# Side-chain substitutions in a nanobody designed against elongation factor Tu

Elongation factor Tu delivers aminoacyl-tRNA to the bacterial ribosome. The target here came from the *Luteimonas* protein and may represent a single domain of it. The site lay mainly on β-strands, where small and hydrophobic side chains mix with glycines, bordered by loops bearing charged residues.

Target sequence: MRADIRACVHLRAQSEGGRRSAVFNHYRPNVRFLGTDGEAVATALCALRFDAEGPVEPGSTVAAHLKCEAPVALEDGSAFVLVEGGRDVGGGVVVLPPA

Starting nanobody sequence: EVQLVESGGGLVQPGGSLRLSCAASGRTISDYFMAWFRQAPGQEREFVAGIIGGIDATLYADSVRGRFTNSRDNSKNTLYLQMNSLRAEDTAVYYCAANKDFPGRYYRKAESYDYWGQGTLVTVSS

Numbering runs sequentially along each chain and follows no antibody scheme. All structures and binding outcomes described here were computed, and none was measured.

In the starting complex, the nanobody's CDR2 residues Ile52 and Ile55 rested on target Cys8, Ala57 on target Val95, and Leu59 on target Val93. Framework Arg65 formed a salt bridge with target Asp76, while CDR3 contributed Phe102, Arg105, Tyr107 and Arg108. Each nanobody mutant was compared with the parent sequence, meaning the best design up to that point.

## 1. Y107I/R108H

The predicted effect of Y107I/R108H was negative. Both original CDR3 residues had hydrogen-bonded to the backbone of target Gly77, and Tyr107 also lay against Gly77 and Val93. The mutant could not be placed reliably, perhaps because the shorter side chains could not maintain this anchorage. The starting design was kept.

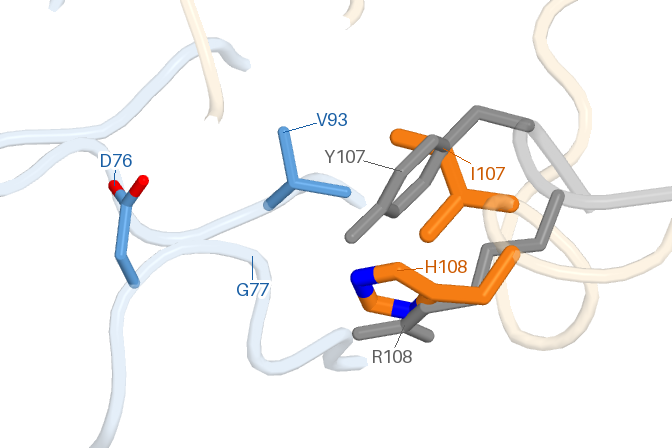
Y107I/R108H near target Asp76, Gly77 and Val93, with old side chains in gray, new ones in orange and target residues in blue. Dashes in these pictures mark polar contacts in a single prediction; a bond that most other predictions lack is treated as absent in the text.

## 2. I55V/G104I

I55V/G104I gave higher predicted affinity and became the parent sequence. In CDR3, Gly104 had only grazed target Val93, whereas isoleucine packed against target His10, Gly91 and Gly92. Glycines leave a strand's surface exposed, which plausibly suits a branched hydrophobic partner. In CDR2, Val55 kept target Cys8 but exchanged Ala63 and a hydrogen bond to the Arg6 backbone for Thr61 and Val62. The pose also shifted, drawing the nanobody's Phe102 off target Cys8 and Thr61, so neither substitution can be credited alone.

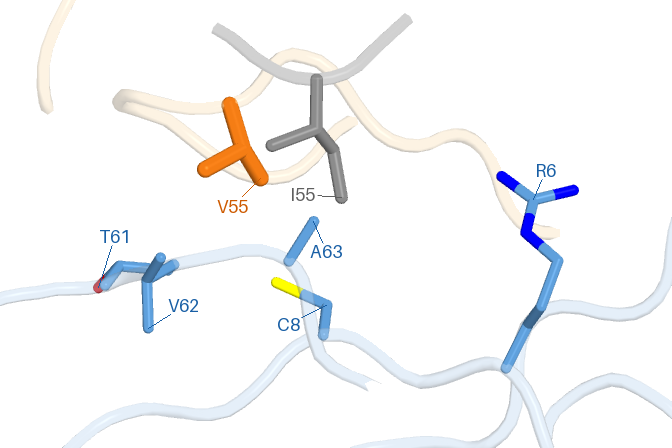
I55V among target Arg6, Cys8, Thr61, Val62 and Ala63.

## 3. I104T/Y107E

Predicted affinity fell sharply with I104T/Y107E, and no dependable pose emerged. Threonine reduced the hydrophobic bulk available to target His10, Gly91 and Gly92. Glutamate replaced the ring covering target Gly77 and Val93 with a charge, probably a poor match for that uncharged patch.

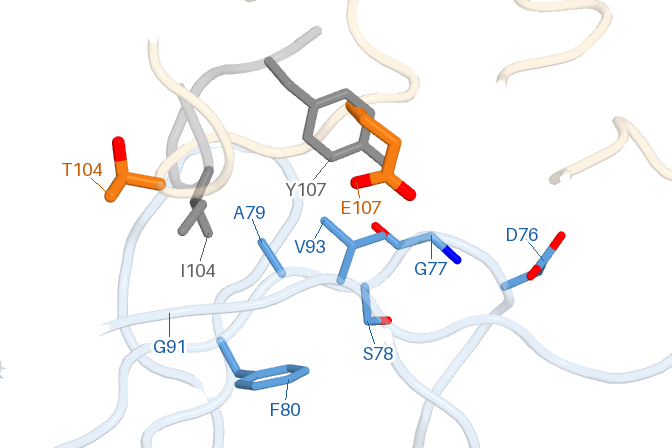
I104T/Y107E near target Gly77, Gly91 and Val93.

## 4. D101S/R108H

For D101S/R108H, the predicted effect was negative. Serine removed a like-charge pairing between CDR3 Asp101 and target Glu16, but made no lasting contact. His108 merely brushed target Gly77, giving up arginine's hydrogen bond there and its packing on Thr36, and the nanobody's Val55 left target Cys8. These losses apparently outweighed any relief of repulsion.

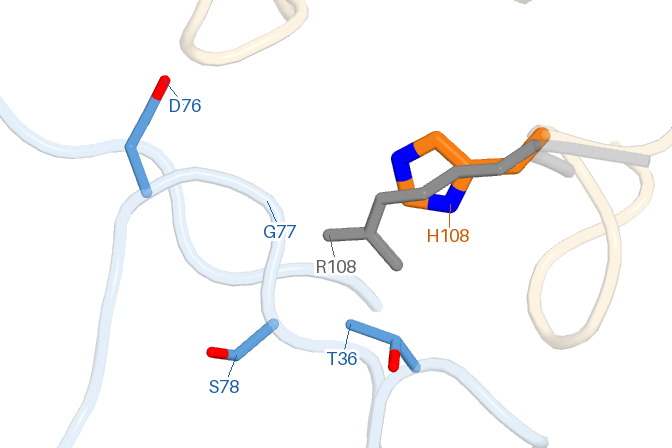
R108H beside target Thr36, Asp76 and Gly77.

## 5. I52L/Y106T

I52L/Y106T lowered predicted affinity. In CDR2, Leu52 retained target Cys8 and additionally reached Val93. In CDR3, threonine lost the faint contact of Tyr106 with target Asp37 and Gly38. These small changes do not readily explain the decline.

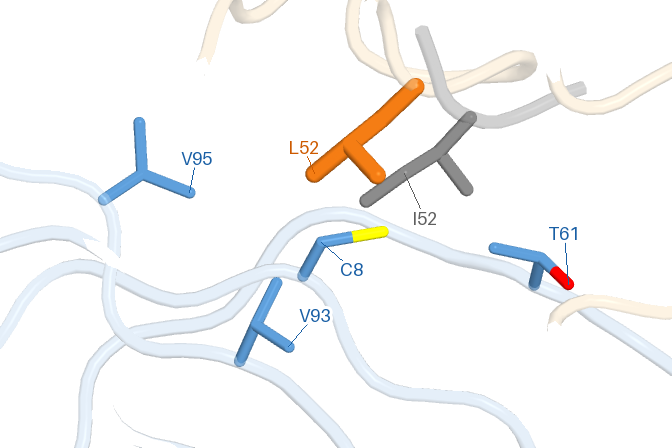
I52L near target Cys8, Thr61 and Val93.

## 6. D101Y/I104L

With D101Y/I104L, predicted affinity was lower. Tyr101 removed the charge near target Glu16 without finding a partner. Leu104 held target Gly91 but not His10 or Gly92, suggesting that the position of the side-chain branch mattered as well as hydrophobicity.

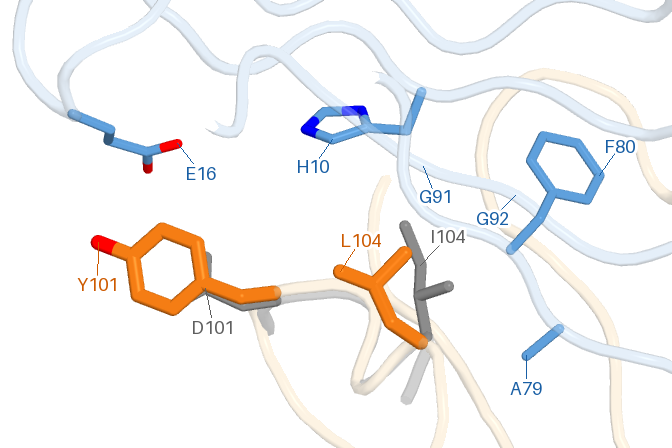
D101Y/I104L with target His10, Glu16, Gly91 and Gly92.

## 7. L59H/R108Y

L59H/R108Y had a strongly negative predicted effect, leaving the binding mode unresolved. Histidine put a polar ring where CDR2 Leu59 had met target Val93. Tyrosine removed the flexible arginine that had engaged target Thr36 and Gly77. Either could have been responsible.

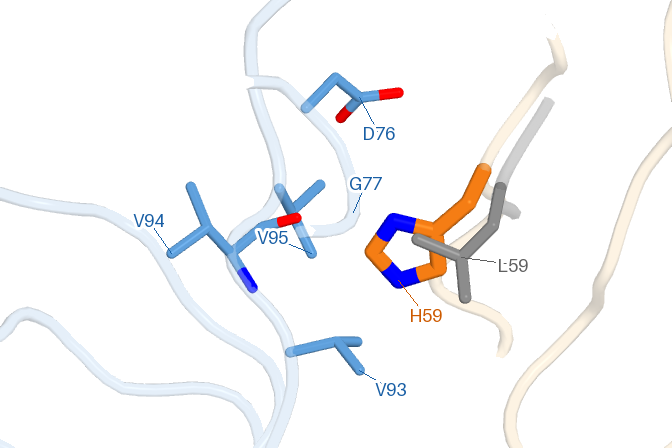
L59H near target Gly77, Val93 and Val95.

## 8. I104Q/R105L

Much lower predicted affinity followed I104Q/R105L, with no trustworthy placement. Glutamine made the hydrophobic contact at 104 polar. CDR3 Arg105 had packed on target Leu34 and hydrogen-bonded to the Gly38 backbone, while lying near the like-charged target Arg32. Leucine removed that charge, but also the side chain's capacity for hydrogen bonding.

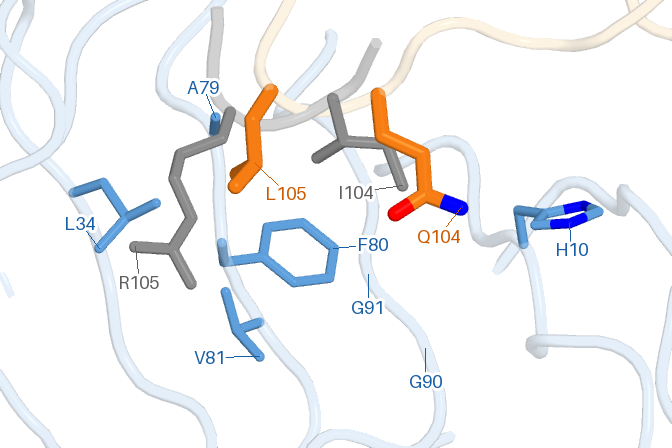
I104Q/R105L near target His10, Leu34 and Gly91.

## 9. F102Y/Y106I

The predicted effect was negative for F102Y/Y106I. With an added hydroxyl, the ring at 102 moved from target Val93 to His10, and Ile106 made no persistent contact. The nanobody's Arg105 traded its bond to target Gly38 for Val81 packing and a salt bridge with Asp88, which evidently did not compensate.

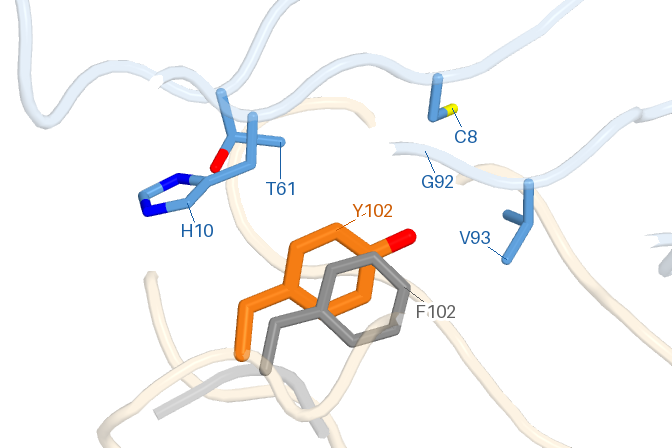
F102Y near target Cys8, His10 and Val93.

## 10. I104G/R105Y

I104G/R105Y greatly reduced predicted affinity and yielded no reliable complex. Glycine removed the side chain covering target His10, Gly91 and Gly92, while tyrosine brought a rigid ring to the position beside target Leu34. The starting design had docked with Gly104, so glycine alone may not account for so large a loss.

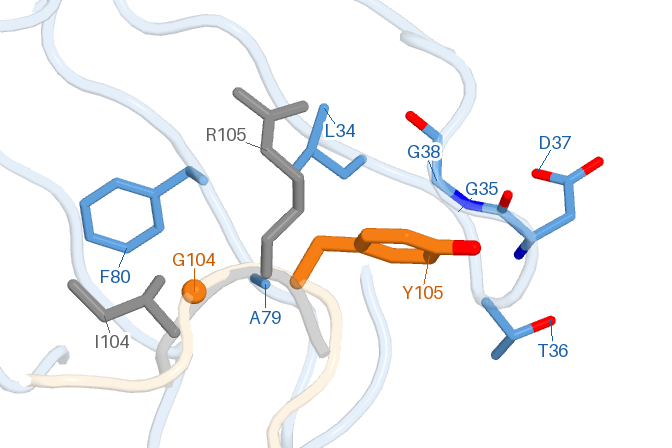
I104G/R105Y near target Leu34, Asp37 and Gly38.

## 11. Y106F/Y107N

For Y106F/Y107N, the predicted effect was strongly negative, and the pose was uncertain. Phenylalanine only deleted a hydroxyl from a residue at the margin of the interface. Asparagine, too short and polar to mimic Tyr107 over target Gly77 and Val93, was the likelier cause.

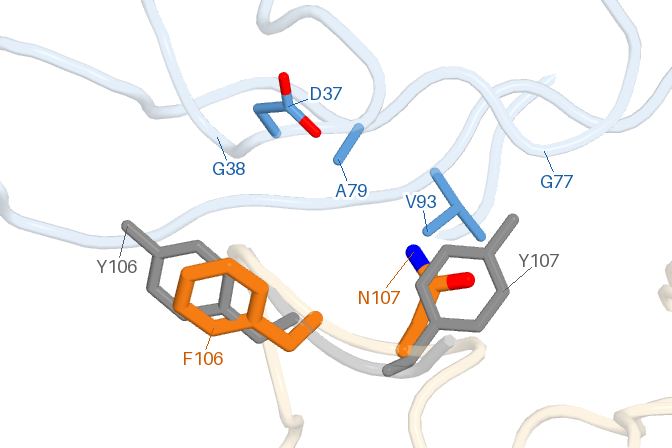
Y106F/Y107N near target Asp37, Gly38, Gly77 and Val93.

## 12. L59F/F102Y

Predicted affinity was lower with L59F/F102Y, although Phe59 kept target Val93 and added Gly77. Tyr102 again moved from target Val93 to His10, and the nanobody's Arg105 again exchanged target Gly38 for Asp88. This recurrence suggested that tyrosine at 102 rearranged CDR3 unfavorably.

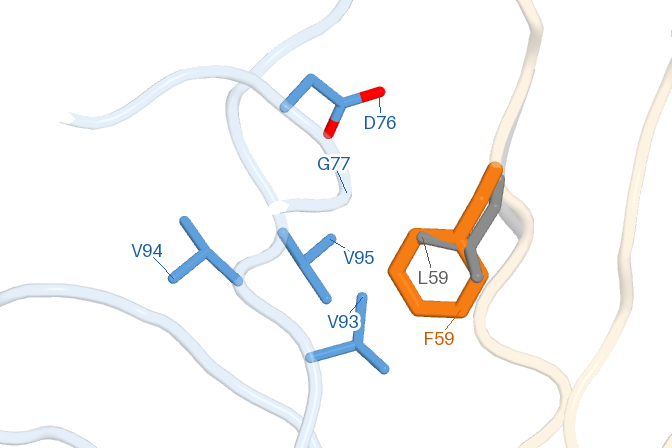
L59F beside target Gly77, Val93 and Val95.

## 13. F33D/R105E

The predicted effect of F33D/R105E was strongly positive, and this mutant became the parent sequence. Glu105 kept target Leu34 and packed on Gly91, giving up the Gly38 hydrogen bond. Reversing the charge ended the like-charge pairing with target Arg32, a plausible benefit, although no salt bridge appeared.

Elsewhere, the nanobody's Ile104 exchanged target Gly91 for Cys8, Phe102 left target Val93, and Asp101 no longer lay near target Glu16. Position 33, in CDR1, had no stable target contact before or after, but it may have acted indirectly, and the two contributions were not separated.

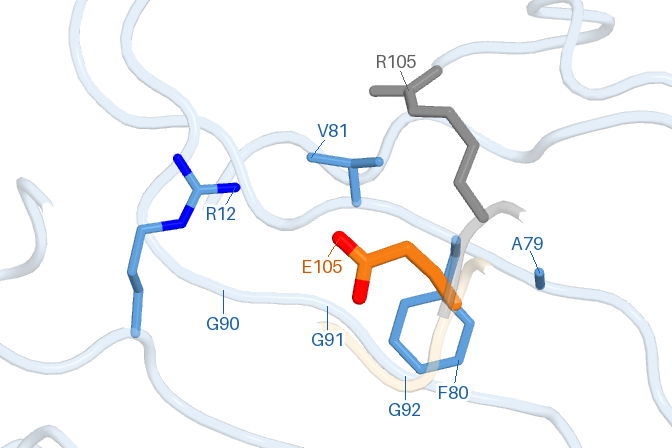
R105E among target Arg12, Val81, Gly90 and Gly91.

## 14. I104G/Y106D

I104G/Y106D left predicted affinity far lower, with no credible pose. Glycine stripped away the packing on target Cys8, His10 and Gly92. Aspartate introduced a charge where Tyr106 now skirted target Leu34 and Val81, hydrophobic neighbors unlikely to accommodate it.

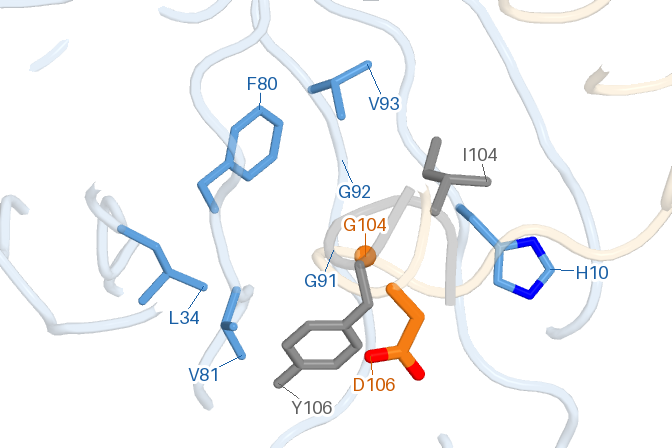
I104G/Y106D near target His10, Leu34, Val81 and Gly92.

## 15. G53D/V55F

The CDR2 pair G53D/V55F had a negative predicted effect. Phe55 extended valine's packing on target Cys8 and Val62 to Thr61 and Ala63, while Asp53 lost glycine's light touch on Thr61. The nanobody's Ile52 and Ile104 reached target Val93, but its Arg65 lost a hydrogen bond to the target Asp76 backbone. The added bulk may have disturbed the fit at that edge.

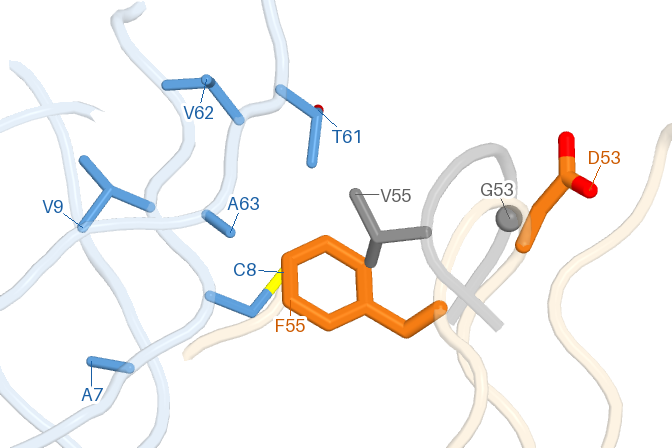
G53D/V55F near target Cys8, Thr61, Val62 and Ala63.

## 16. L59F/I104L

Lower predicted affinity also resulted from L59F/I104L. Both residues kept their partners, with Phe59 adding target Gly77 and Val95, and Leu104 adding target Val9. Framework Arg65, however, again lost its bond to the target Asp76 backbone, so broader packing may have come at the expense of polar geometry.

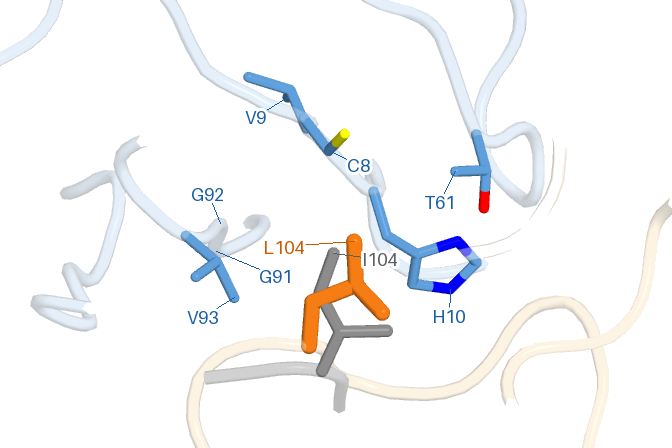
I104L among target Cys8, Val9, His10 and Gly92.

## 17. F102M/K109Y

F102M/K109Y produced a steep drop in predicted affinity and no well-defined complex. Phe102 had been only marginally in contact with target His10, as had Lys109 with target Asp37. These contacts do not explain the result, although both residues may have supported the shape of CDR3.

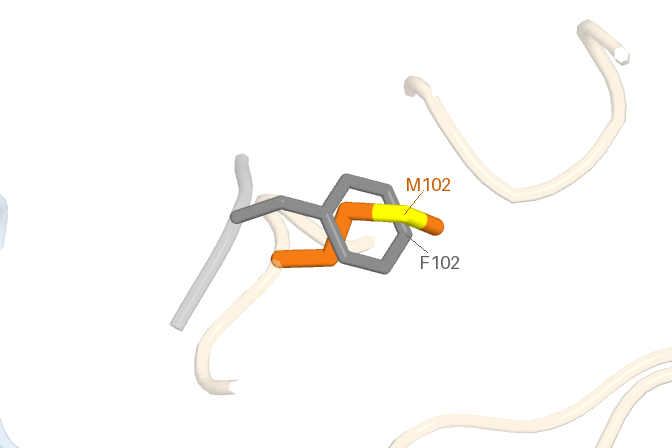
F102M laid onto the parent's pose, with no target residue near enough to be drawn.

## 18. F102L/E105L

With F102L/E105L, the predicted effect was strongly negative, and docking was inconclusive. Position 102 again lost its ring. Leucine at 105 might have preserved packing on target Leu34 and Gly91, but lacked glutamate's charge. Either change could have unsettled the loop.

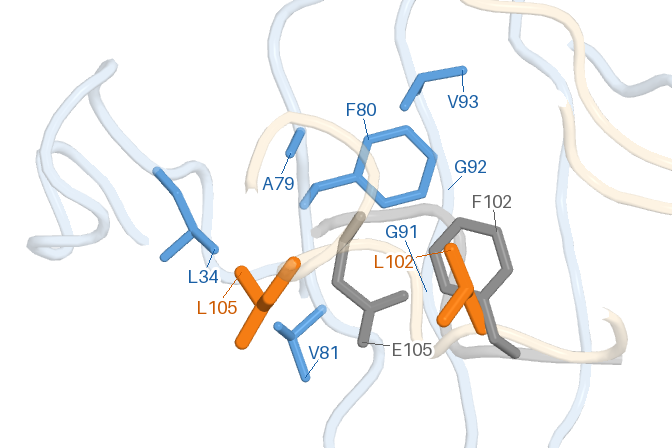
F102L/E105L near target Leu34, Val81 and Gly91.

## The best design and the preferences of the target

The best design, mutant 13, carried F33D/I55V/G104I/R105E. Its predicted affinity was much higher than that of the starting nanobody, although its interface was modelled with only moderate confidence.

Final nanobody sequence: EVQLVESGGGLVQPGGSLRLSCAASGRTISDYDMAWFRQAPGQEREFVAGIIGGVDATLYADSVRGRFTNSRDNSKNTLYLQMNSLRAEDTAVYYCAANKDFPIEYYRKAESYDYWGQGTLVTVSS

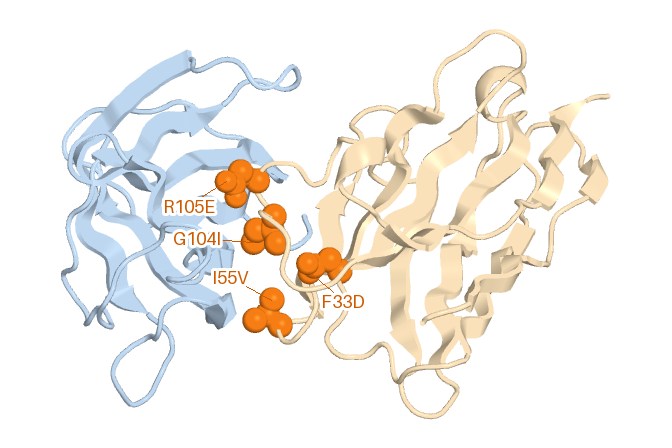
The final complex, with the target in pale blue, the nanobody in pale orange and side chains that differ from the start as orange spheres.

Because substitutions always came in pairs, preferences at single positions remain inferences. In CDR3, the predictions favored isoleucine at 104 against target Cys8, His10 and Gly92, and glutamate at 105, alongside Asp33, against target Leu34 and Gly91. They also favored retaining Tyr107 and Arg108 to hydrogen-bond with the target Gly77 backbone, and keeping Phe102 and Tyr106 despite their slight contact.

In CDR2, they favored compact aliphatic side chains: Ile52 and Val55 on target Cys8, Ala57 on target Val95, and Leu59 on target Val93. Framework Arg65, never substituted, secured the edge at target Asp76.

The predictions weighed against aromatic rings at 55 or 59, leucine, glycine or polar residues at 104, leucine or tyrosine at 105, and loss of the ring at 102 or 107. Overall, they favored closely fitted hydrophobic packing with intact backbone hydrogen bonds over added bulk.